Changes to a nanobody against Bardet-Biedl syndrome 4

The surface covered by this nanobody was a mostly helical patch of Bardet-Biedl syndrome 4 (BBS4), where nonpolar side chains lay among glutamines and charged residues. The structures and all effects on binding came from computation, so they are plausible estimates and not measurements.

Target sequence: YIRKDYETCKAIIKEQLHETQGMCEYAVYVQALIMRLEGKIQHSLELFQSCAILNPQSSDNLKQVARSLFLLGKHKAAIEVYNEAARLNQKDWEISHNLGVCYIYTKDFRSVSAASAQ

Starting nanobody: EVQLVESGGGLVQPGGSLRLSCAASGSIFSAQPMAWYRQAPGKGRELVAGIYLDGSTNYADSVKGRFTISRDNAKNTLYLQMNSLRPEDTAVYYCAFAIETSGGRLKASYWGQGTLVTVSS

This is the structural model for those sequences.
């Protein structure tokens, strides 16, 4: 089961065991996707952050961290993480698209606040 | 590969100050909450201070008002300013990447090698 693999991977992450890292990353990544689909956005963030520890050079892991941050409303933090993901993979159009969405939401929030002050 | 390298430890007199630094892997620095932990001789590790992705902070009661955690995302560096040091602050201090759990508590996910702080006359 993915759940049994997940609990084993949590223990391995805390032990920093190198030899099982690839299998643990995949299991945690899949579980994080499932959590996000179930609406457990904070839990998905925890799991994707664990993936980033296991494989810090993966732009995919950082994209997923940024996505979960965005869904939690933490748009400034999401922008910073998307920028780092773009540095790791400059040809990934999805990162550029998601950065644009983050900027729109930031501008829309500020525009709404300014209109309310009138 | 993840790296956390602490520096700035040493011997200091009671009432003195030290500033700890932690150089961190840049690719994940902005993606993780971070914390300082310490371990005194014969004791377990305890949270000293944490900093969340939104910039908010959390301190152990024993260090509130004396210690300040901060981070510089441009330099990928975590800091701990320690003022009014006391002998009971003597410990190995560890920089950590952390995870914010559902209750808002920090749980360390990766540790540095530590830097020794000794506070004695």
């Amino acid at each position: 089961y993915i759940r049994k693999d997940y609990e084993t991977c949590k223990a391995i992450i805390k032990e920093q065991l190198h030899e099982t890292q690839g299998m643990c990353e995949y299991a945690v990544y899949v579980q994080a996707l499932i959590m996000r689909l179930e609406g457990k956005i904070q839990h998905s963030l925890e799991l994707f952050q664990s993936c980033a520890i296991l494989n810090p050079q993966s732009s995919d892991n950082l994209k997923q961290v940024a996505r979960s941050l965005f869904l939690l409303g933490k748009h400034k933090a999401a922008i910073e993480v998307y920028n780092e993901a773009a540095r790791l993979n400059q040809k990934d159009w999805e990162i550029s698209h998601n950065l644009g969405v983050c900027y729109i939401y930031t501008k829309d929030f500020r525009s709404v606040s300014a209109a309310s002050a009138q | 590969e993840v790296q956390l390298v602490e520096s700035g430890g040493g011997l200091v007199q009671p009432g003195g100050s030290l500033r700890l630094s932690c150089a961190a892997s840049g690719s994940i620095f902005s993606a993780q909450p971070m914390a300082w932990y310490r371990q005194a001789p014969g004791k377990g590790r305890e949270l000293v201070a944490g900093i969340y992705l939104d910039g908010s902070t959390n301190y152990a009661d024993s260090v509130k008002g004396r210690f300040t955690i901060s981070r510089d995302n441009a330099k990928n560096t975590l800091y701990l300013q320690m003022n009014s040091l006391r002998p009971e602050d003597t410990a190995v201090y560890y920089c950590a990447f952390a995870i914010e759990t559902s209750g808002g508590r920090l749980k360390a996910s990766y540790w540095g090698q530590g830097t020794l702080v000794t506070v004695s006359s």

Numbering is sequential along each chain, with no antibody scheme applied. Every change was made in the binder, and each candidate was built from and compared with the incumbent, the best design up to that point.

The first candidate was I28M/S30W/A31I, in CDR1. I28 had rested on target A52, I53 and P56, S30 had grazed E80 and V81, and A31 had touched V81 while its backbone hydrogen-bonded to Q49. Predicted binding was judged far worse. No reliable placement emerged. The added bulk may have crowded the loop, but no single change could be blamed.

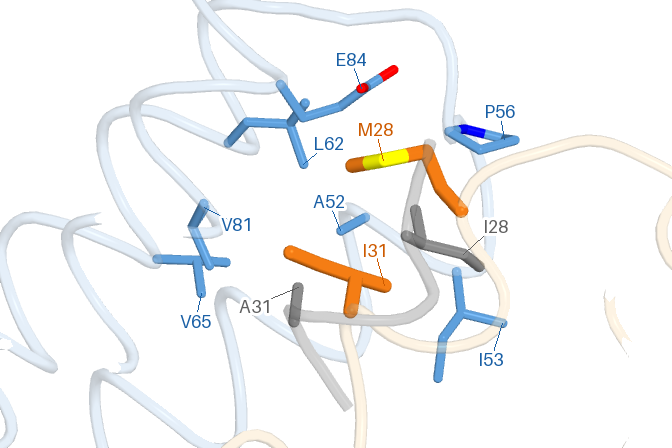
A31I and I28M near target A52, I53, P56 and V81, with old side chains gray, new ones orange and target residues blue. The close-ups each come from a single predicted structure, whose polar contacts are dashed; the text goes by what most predictions agree on, which may be fewer bonds.

S27R/F97R/I99Q replaced a serine hydrogen-bonded to the backbone of target P56 and CDR3 residues lying against target I53 and E46, respectively. It greatly weakened predicted binding. The model could not settle on a complex, perhaps in part because arginine is a poor substitute for phenylalanine beside nonpolar I53.

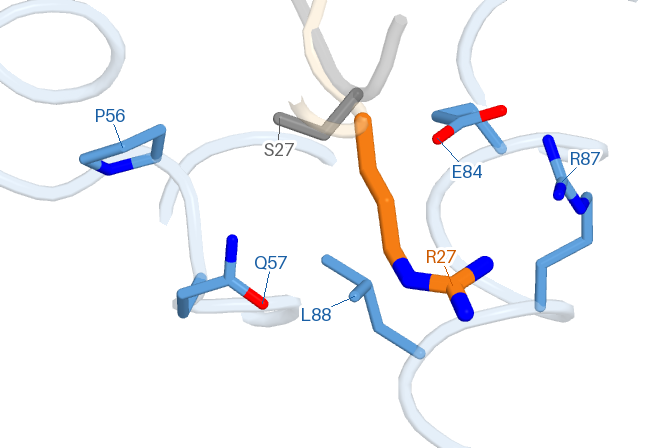
S27R with target P56, Q57, E84 and R87.

Y110N removed a CDR3 ring that lay against target Q16 and I53. The outcome was a complex of about the same predicted stability, and the incumbent stayed. N110 only brushed I53, binder F97 lost that residue, and binder I99 reached target S50. The ring appeared dispensable.

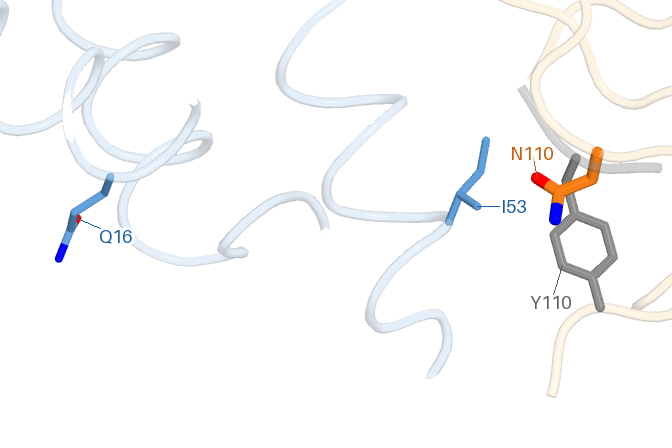
Y110N with target Q16 and I53.

The binder was next changed by G26I/S27K/E100F. G26 had skimmed target E84, S27 had bonded to the P56 backbone, and E100 had formed a salt bridge with target K74 and a backbone hydrogen bond to Q42. Severe impairment of predicted binding followed. The pose was uncertain. Phenylalanine cannot form a salt bridge, but that cost was not separable from the CDR1 changes.

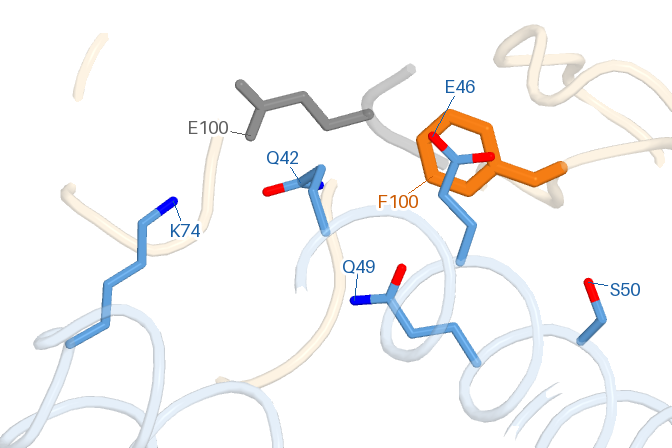
E100F, laid onto the earlier design's pose, with target Q42, E46 and K74.

T101V exchanged a hydroxyl for a methyl in CDR3, where the threonine had scarcely met target E46. In the model it seemed to hurt binding. V101 made fuller contact with E46, and a purely nonpolar group may have been a poor neighbor for the carboxylate.

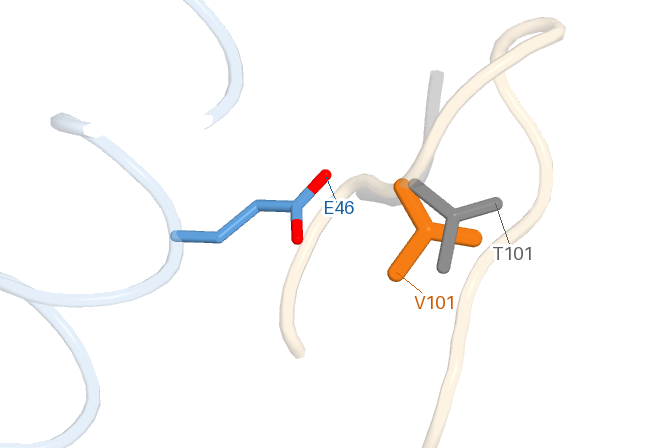
T101V with target E46.

G26D put an acid in place of the glycine at the fringe of target E84. Modeling suggested that the binder lost much of its affinity. With no dependable pose, repulsion from E84 or loss of glycine's backbone freedom remained conjecture.

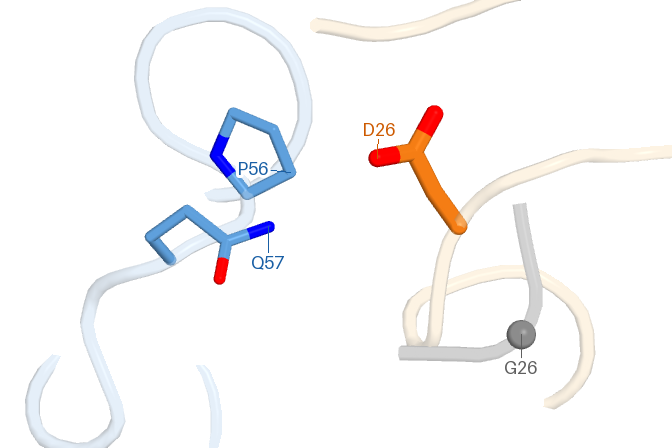
G26D with target P56 and Q57.

G26Y/S30R/Q32F altered the lightly engaged G26 and S30, along with Q32, which had touched target Q49 and I53 and hydrogen-bonded to the Q49 backbone. Its predicted binding was judged better, and it became the incumbent. Y26 lay on target P56 and Q57, and F32 covered Q49, A52 and I53, although R30 came near the like charge of target R87. Binder S27 moved its hydrogen bond to E84, and binder L53 gained A77. The rings plausibly buried more nonpolar surface, though the three changes shared the credit.

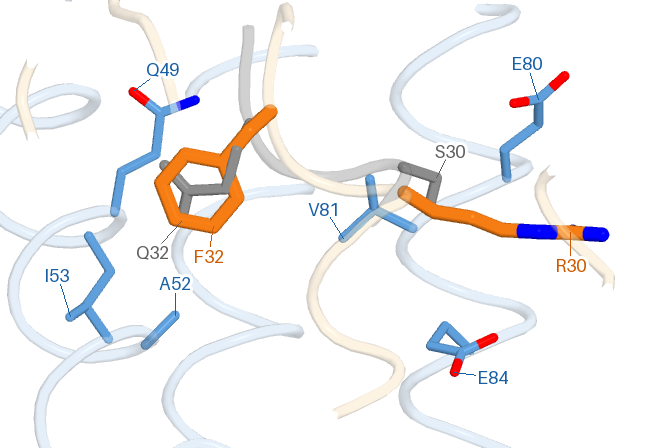
Q32F and S30R with target Q49, A52, I53, E80, V81 and E84.

I99Y replaced the CDR3 isoleucine that leaned on target E46. It strengthened predicted binding and was carried forward. Y99 kept the contact and added a hydrogen bond to E46. Tyrosine probably suited this polar spot by offering a hydroxyl as well as a broad face.

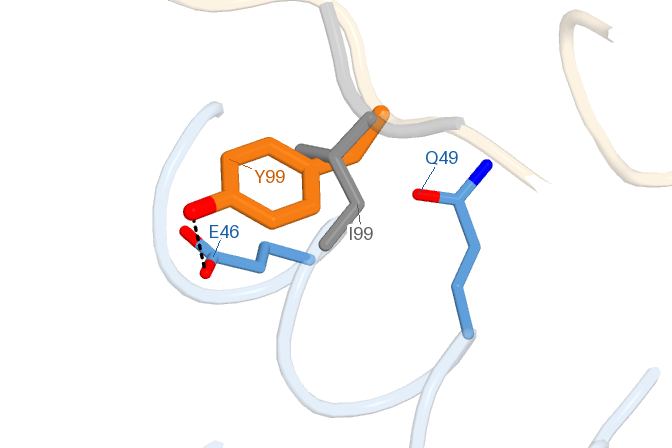
I99Y with target E46 and Q49, the old binder laid onto the new pose.

R30T/F32L/F97L shortened an arginine now resting on target E84 and removed the rings that met target I53, F32 also covering Q49 and A52. The outcome was a strongly destabilized complex in the prediction. No trustworthy arrangement was found. The leucines may have left I53 poorly covered, though T30 could also have contributed.

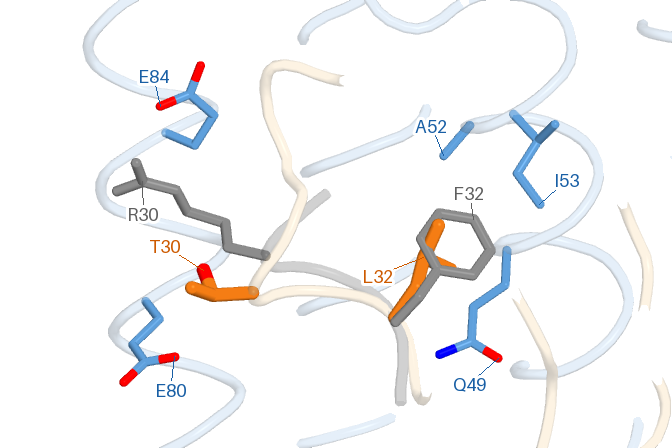
F32L and R30T with target Q49, A52, I53, E80 and E84.

The binder was then changed by L53D, at the CDR2 leucine touching target L69 and A77. What followed for predicted binding was a large impairment. D53 retained only A77, and the binder shifted, its I28 leaving target A52 and its R30 forming a salt bridge with E80. A short, charged side chain probably could not cover the nonpolar site.

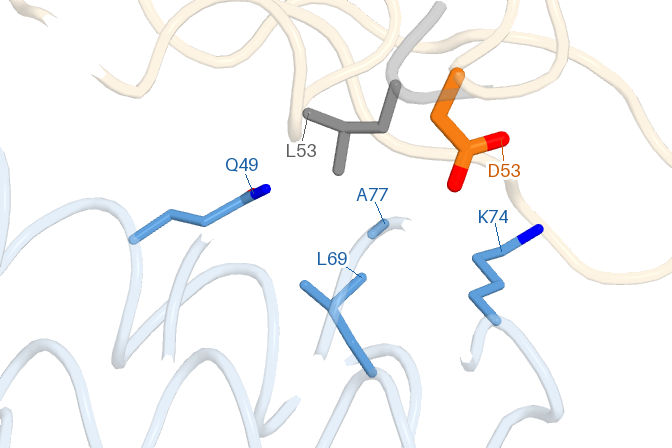
L53D with target Q49, L69, K74 and A77.

Y26I/R30N/Y110F changed the residues lying on target P56 and Q57, on E84, and on I53, respectively. The combination seemed to hurt modeled binding badly. I26 kept only P56, N30 hydrogen-bonded to E80, and F110 touched Q16 and I53. Binder I28 abandoned A52, I53 and P56 for V81 and E84, a displacement that may explain the loss but could not be traced to one change.

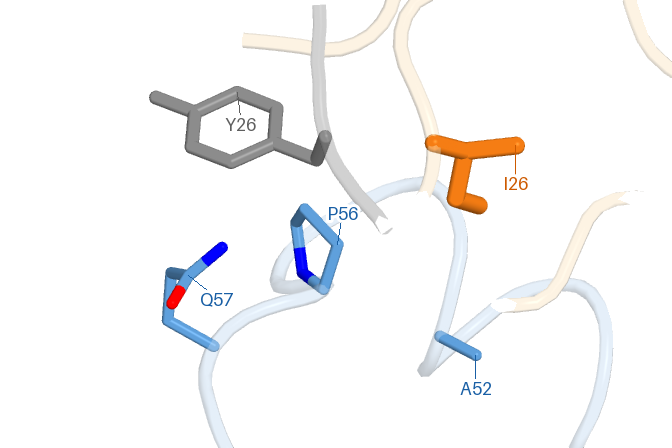
Y26I with target A52, P56 and Q57.

A31I, this time alone, enlarged the alanine that touched target V81 and bonded through its backbone to Q49. Modeling suggested a steep loss of affinity. I31 reached target L62, V65 and V81, but the backbone bond vanished and binder I28 lost A52 and L62. Even in nonpolar surroundings, the larger residue apparently pushed the loop out of place.

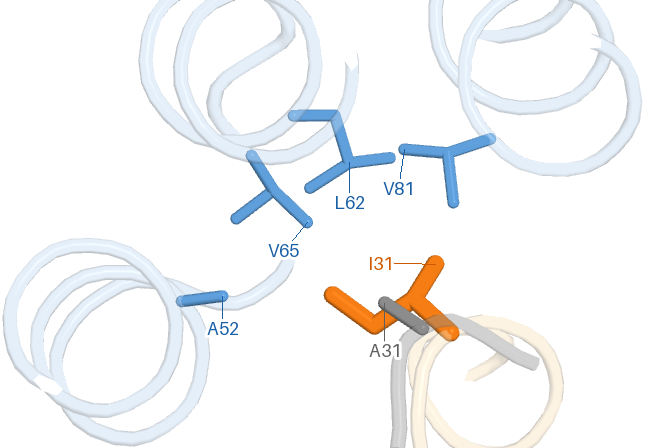
A31I with target A52, L62, V65 and V81.

Y26E/L53E/E100Q replaced the tyrosine on target P56 and Q57, the leucine on L69 and A77, and the glutamate paired with K74. Predicted binding was judged worse than the incumbent's. E26 kept P56 and hydrogen-bonded to Q57, E53 kept L69 and hydrogen-bonded to Q49, and Q100 held Q42 without the salt bridge. The new bonds presumably did not repay the lost charge pair and nonpolar cover.

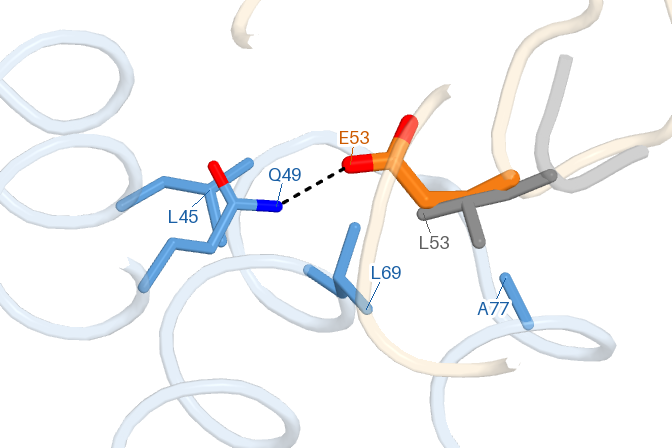
L53E with target L45, Q49, L69 and A77.

Y110V put a small branched residue where the tyrosine met target I53. It left predicted binding essentially unchanged and was not kept. V110 still touched I53, while binder Y99 traded its bond to target E46 for one to S50. As with asparagine, the ring seemed to matter little here.

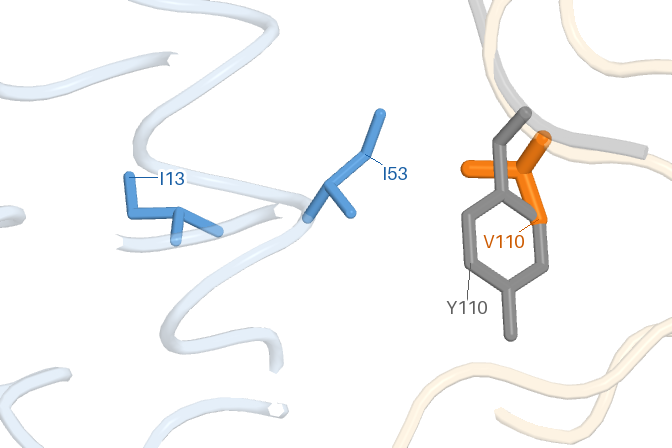
Y110V with target I13 and I53.

F32N swapped the ring over target Q49, A52 and I53 for a small amide. The outcome was marked destabilization of the modeled complex. N32 bonded to the Q49 backbone, as the original glutamine had, and kept I53 but lost A52. Binder Y26 swung from target P56 and Q57 to E84 and R87, suggesting that F32 had helped hold CDR1 in position.

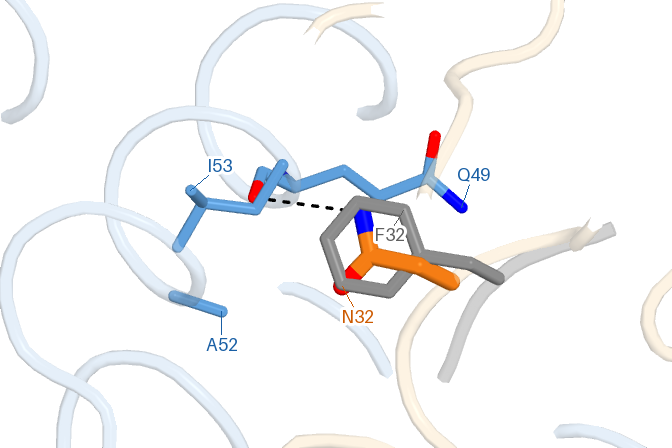
F32N with target Q49, A52 and I53.

The binder was changed by R30V, at the arginine lying against target E84. Enhancement of predicted binding followed, and the candidate became the incumbent. V30 touched both V81 and E84. A compact nonpolar group probably matched V81 better, and it removed a positive charge from the vicinity of target R87.

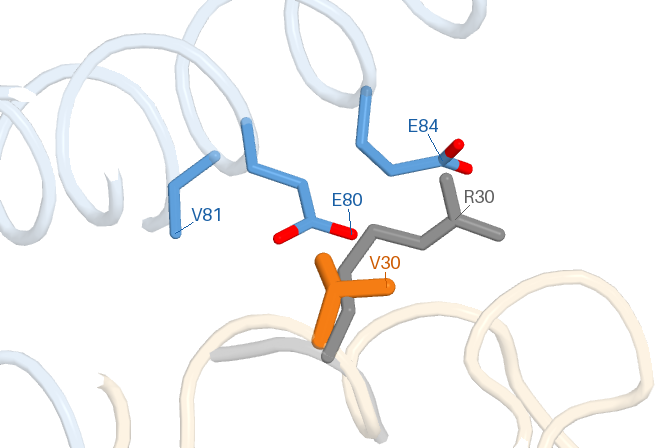
R30V with target E80, V81 and E84.

I28L moved the branch point of the side chain nestled among target A52, I53, P56 and L62. It seemed to hurt binding in the model. L28 kept only P56, and binder S27 lost its hydrogen bond to E84. With size and polarity unchanged, shape was the likely cause.

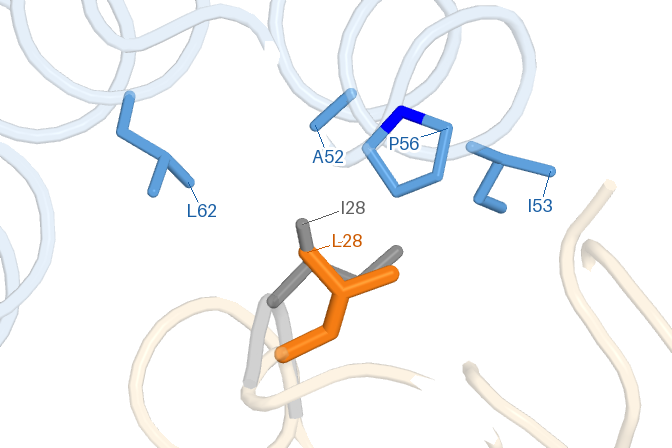
I28L with target A52, I53, P56 and L62.

S109N lengthened a CDR3 serine that only just reached target I53. Modeling suggested that the binder retained about the same affinity, and the incumbent stood. N109 made closer contact with I53, but a polar amide presumably gained little there.

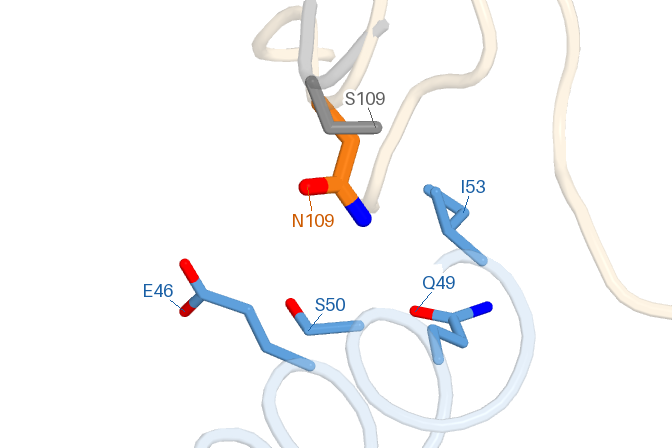
S109N with target E46, Q49, S50 and I53.

E100Y replaced the glutamate that paired with target K74 and bonded through its backbone to Q42. Its predicted binding was judged worse. Y100 preserved the backbone bond but not the salt bridge. Since the earlier candidates carrying phenylalanine or glutamine here had also lost ground, the negative charge probably mattered.

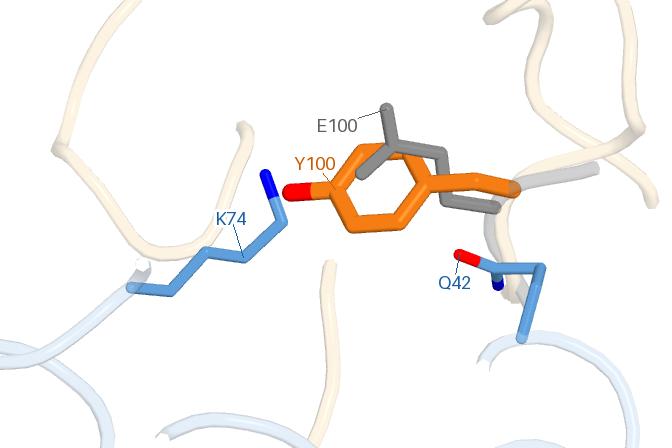
E100Y with target Q42 and K74.

The best design overall carried G26Y/S30V/Q32F/I99Y, with position 30 having passed through arginine. Its interface was modeled with confidence, and its predicted binding was far better than that of the starting nanobody.

Final sequence: EVQLVESGGGLVQPGGSLRLSCAASYSIFVAFPMAWYRQAPGKGRELVAGIYLDGSTNYADSVKGRFTISRDNAKNTLYLQMNSLRPEDTAVYYCAFAYETSGGRLKASYWGQGTLVTVSS

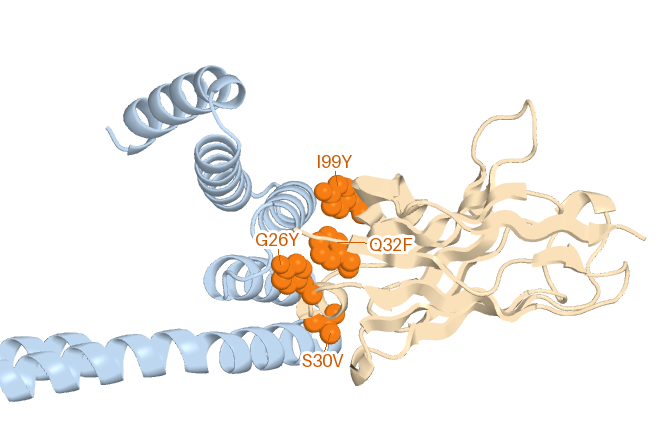
The whole final complex, with the target pale blue, the binder pale orange and side chains that differ from the start as orange spheres.

The predictions favored a binder whose CDR1 fitted closely over target A52, I53, P56, L62 and V81. That meant isoleucine at binder position 28, a small alanine at 31 with its backbone bonded to target Q49, phenylalanine at 32 and a compact valine at 30. Tyrosine at 26 covered target P56 and Q57, although its benefit was never isolated, and S27 bonded to E84. Framework V2 and CDR3 F97 added cover on target I53, and framework N73 bonded to E80, but none was varied alone.

Beyond CDR1, the predictions favored leucine at binder position 53 against target L69 and A77, glutamate at 100 opposite K74, and tyrosine at 99, which in the final model lay on E46 and Q49 and hydrogen-bonded to S50. Positions 109 and 110 tolerated the substitutions tried. The computed results argued against aspartate at 26 or 53, added bulk at 31, leucine at 28, a small amide at 32, valine at 101 and loss of the charge at 100. New contacts generally did not pay when they came with I28 displaced from its nonpolar site.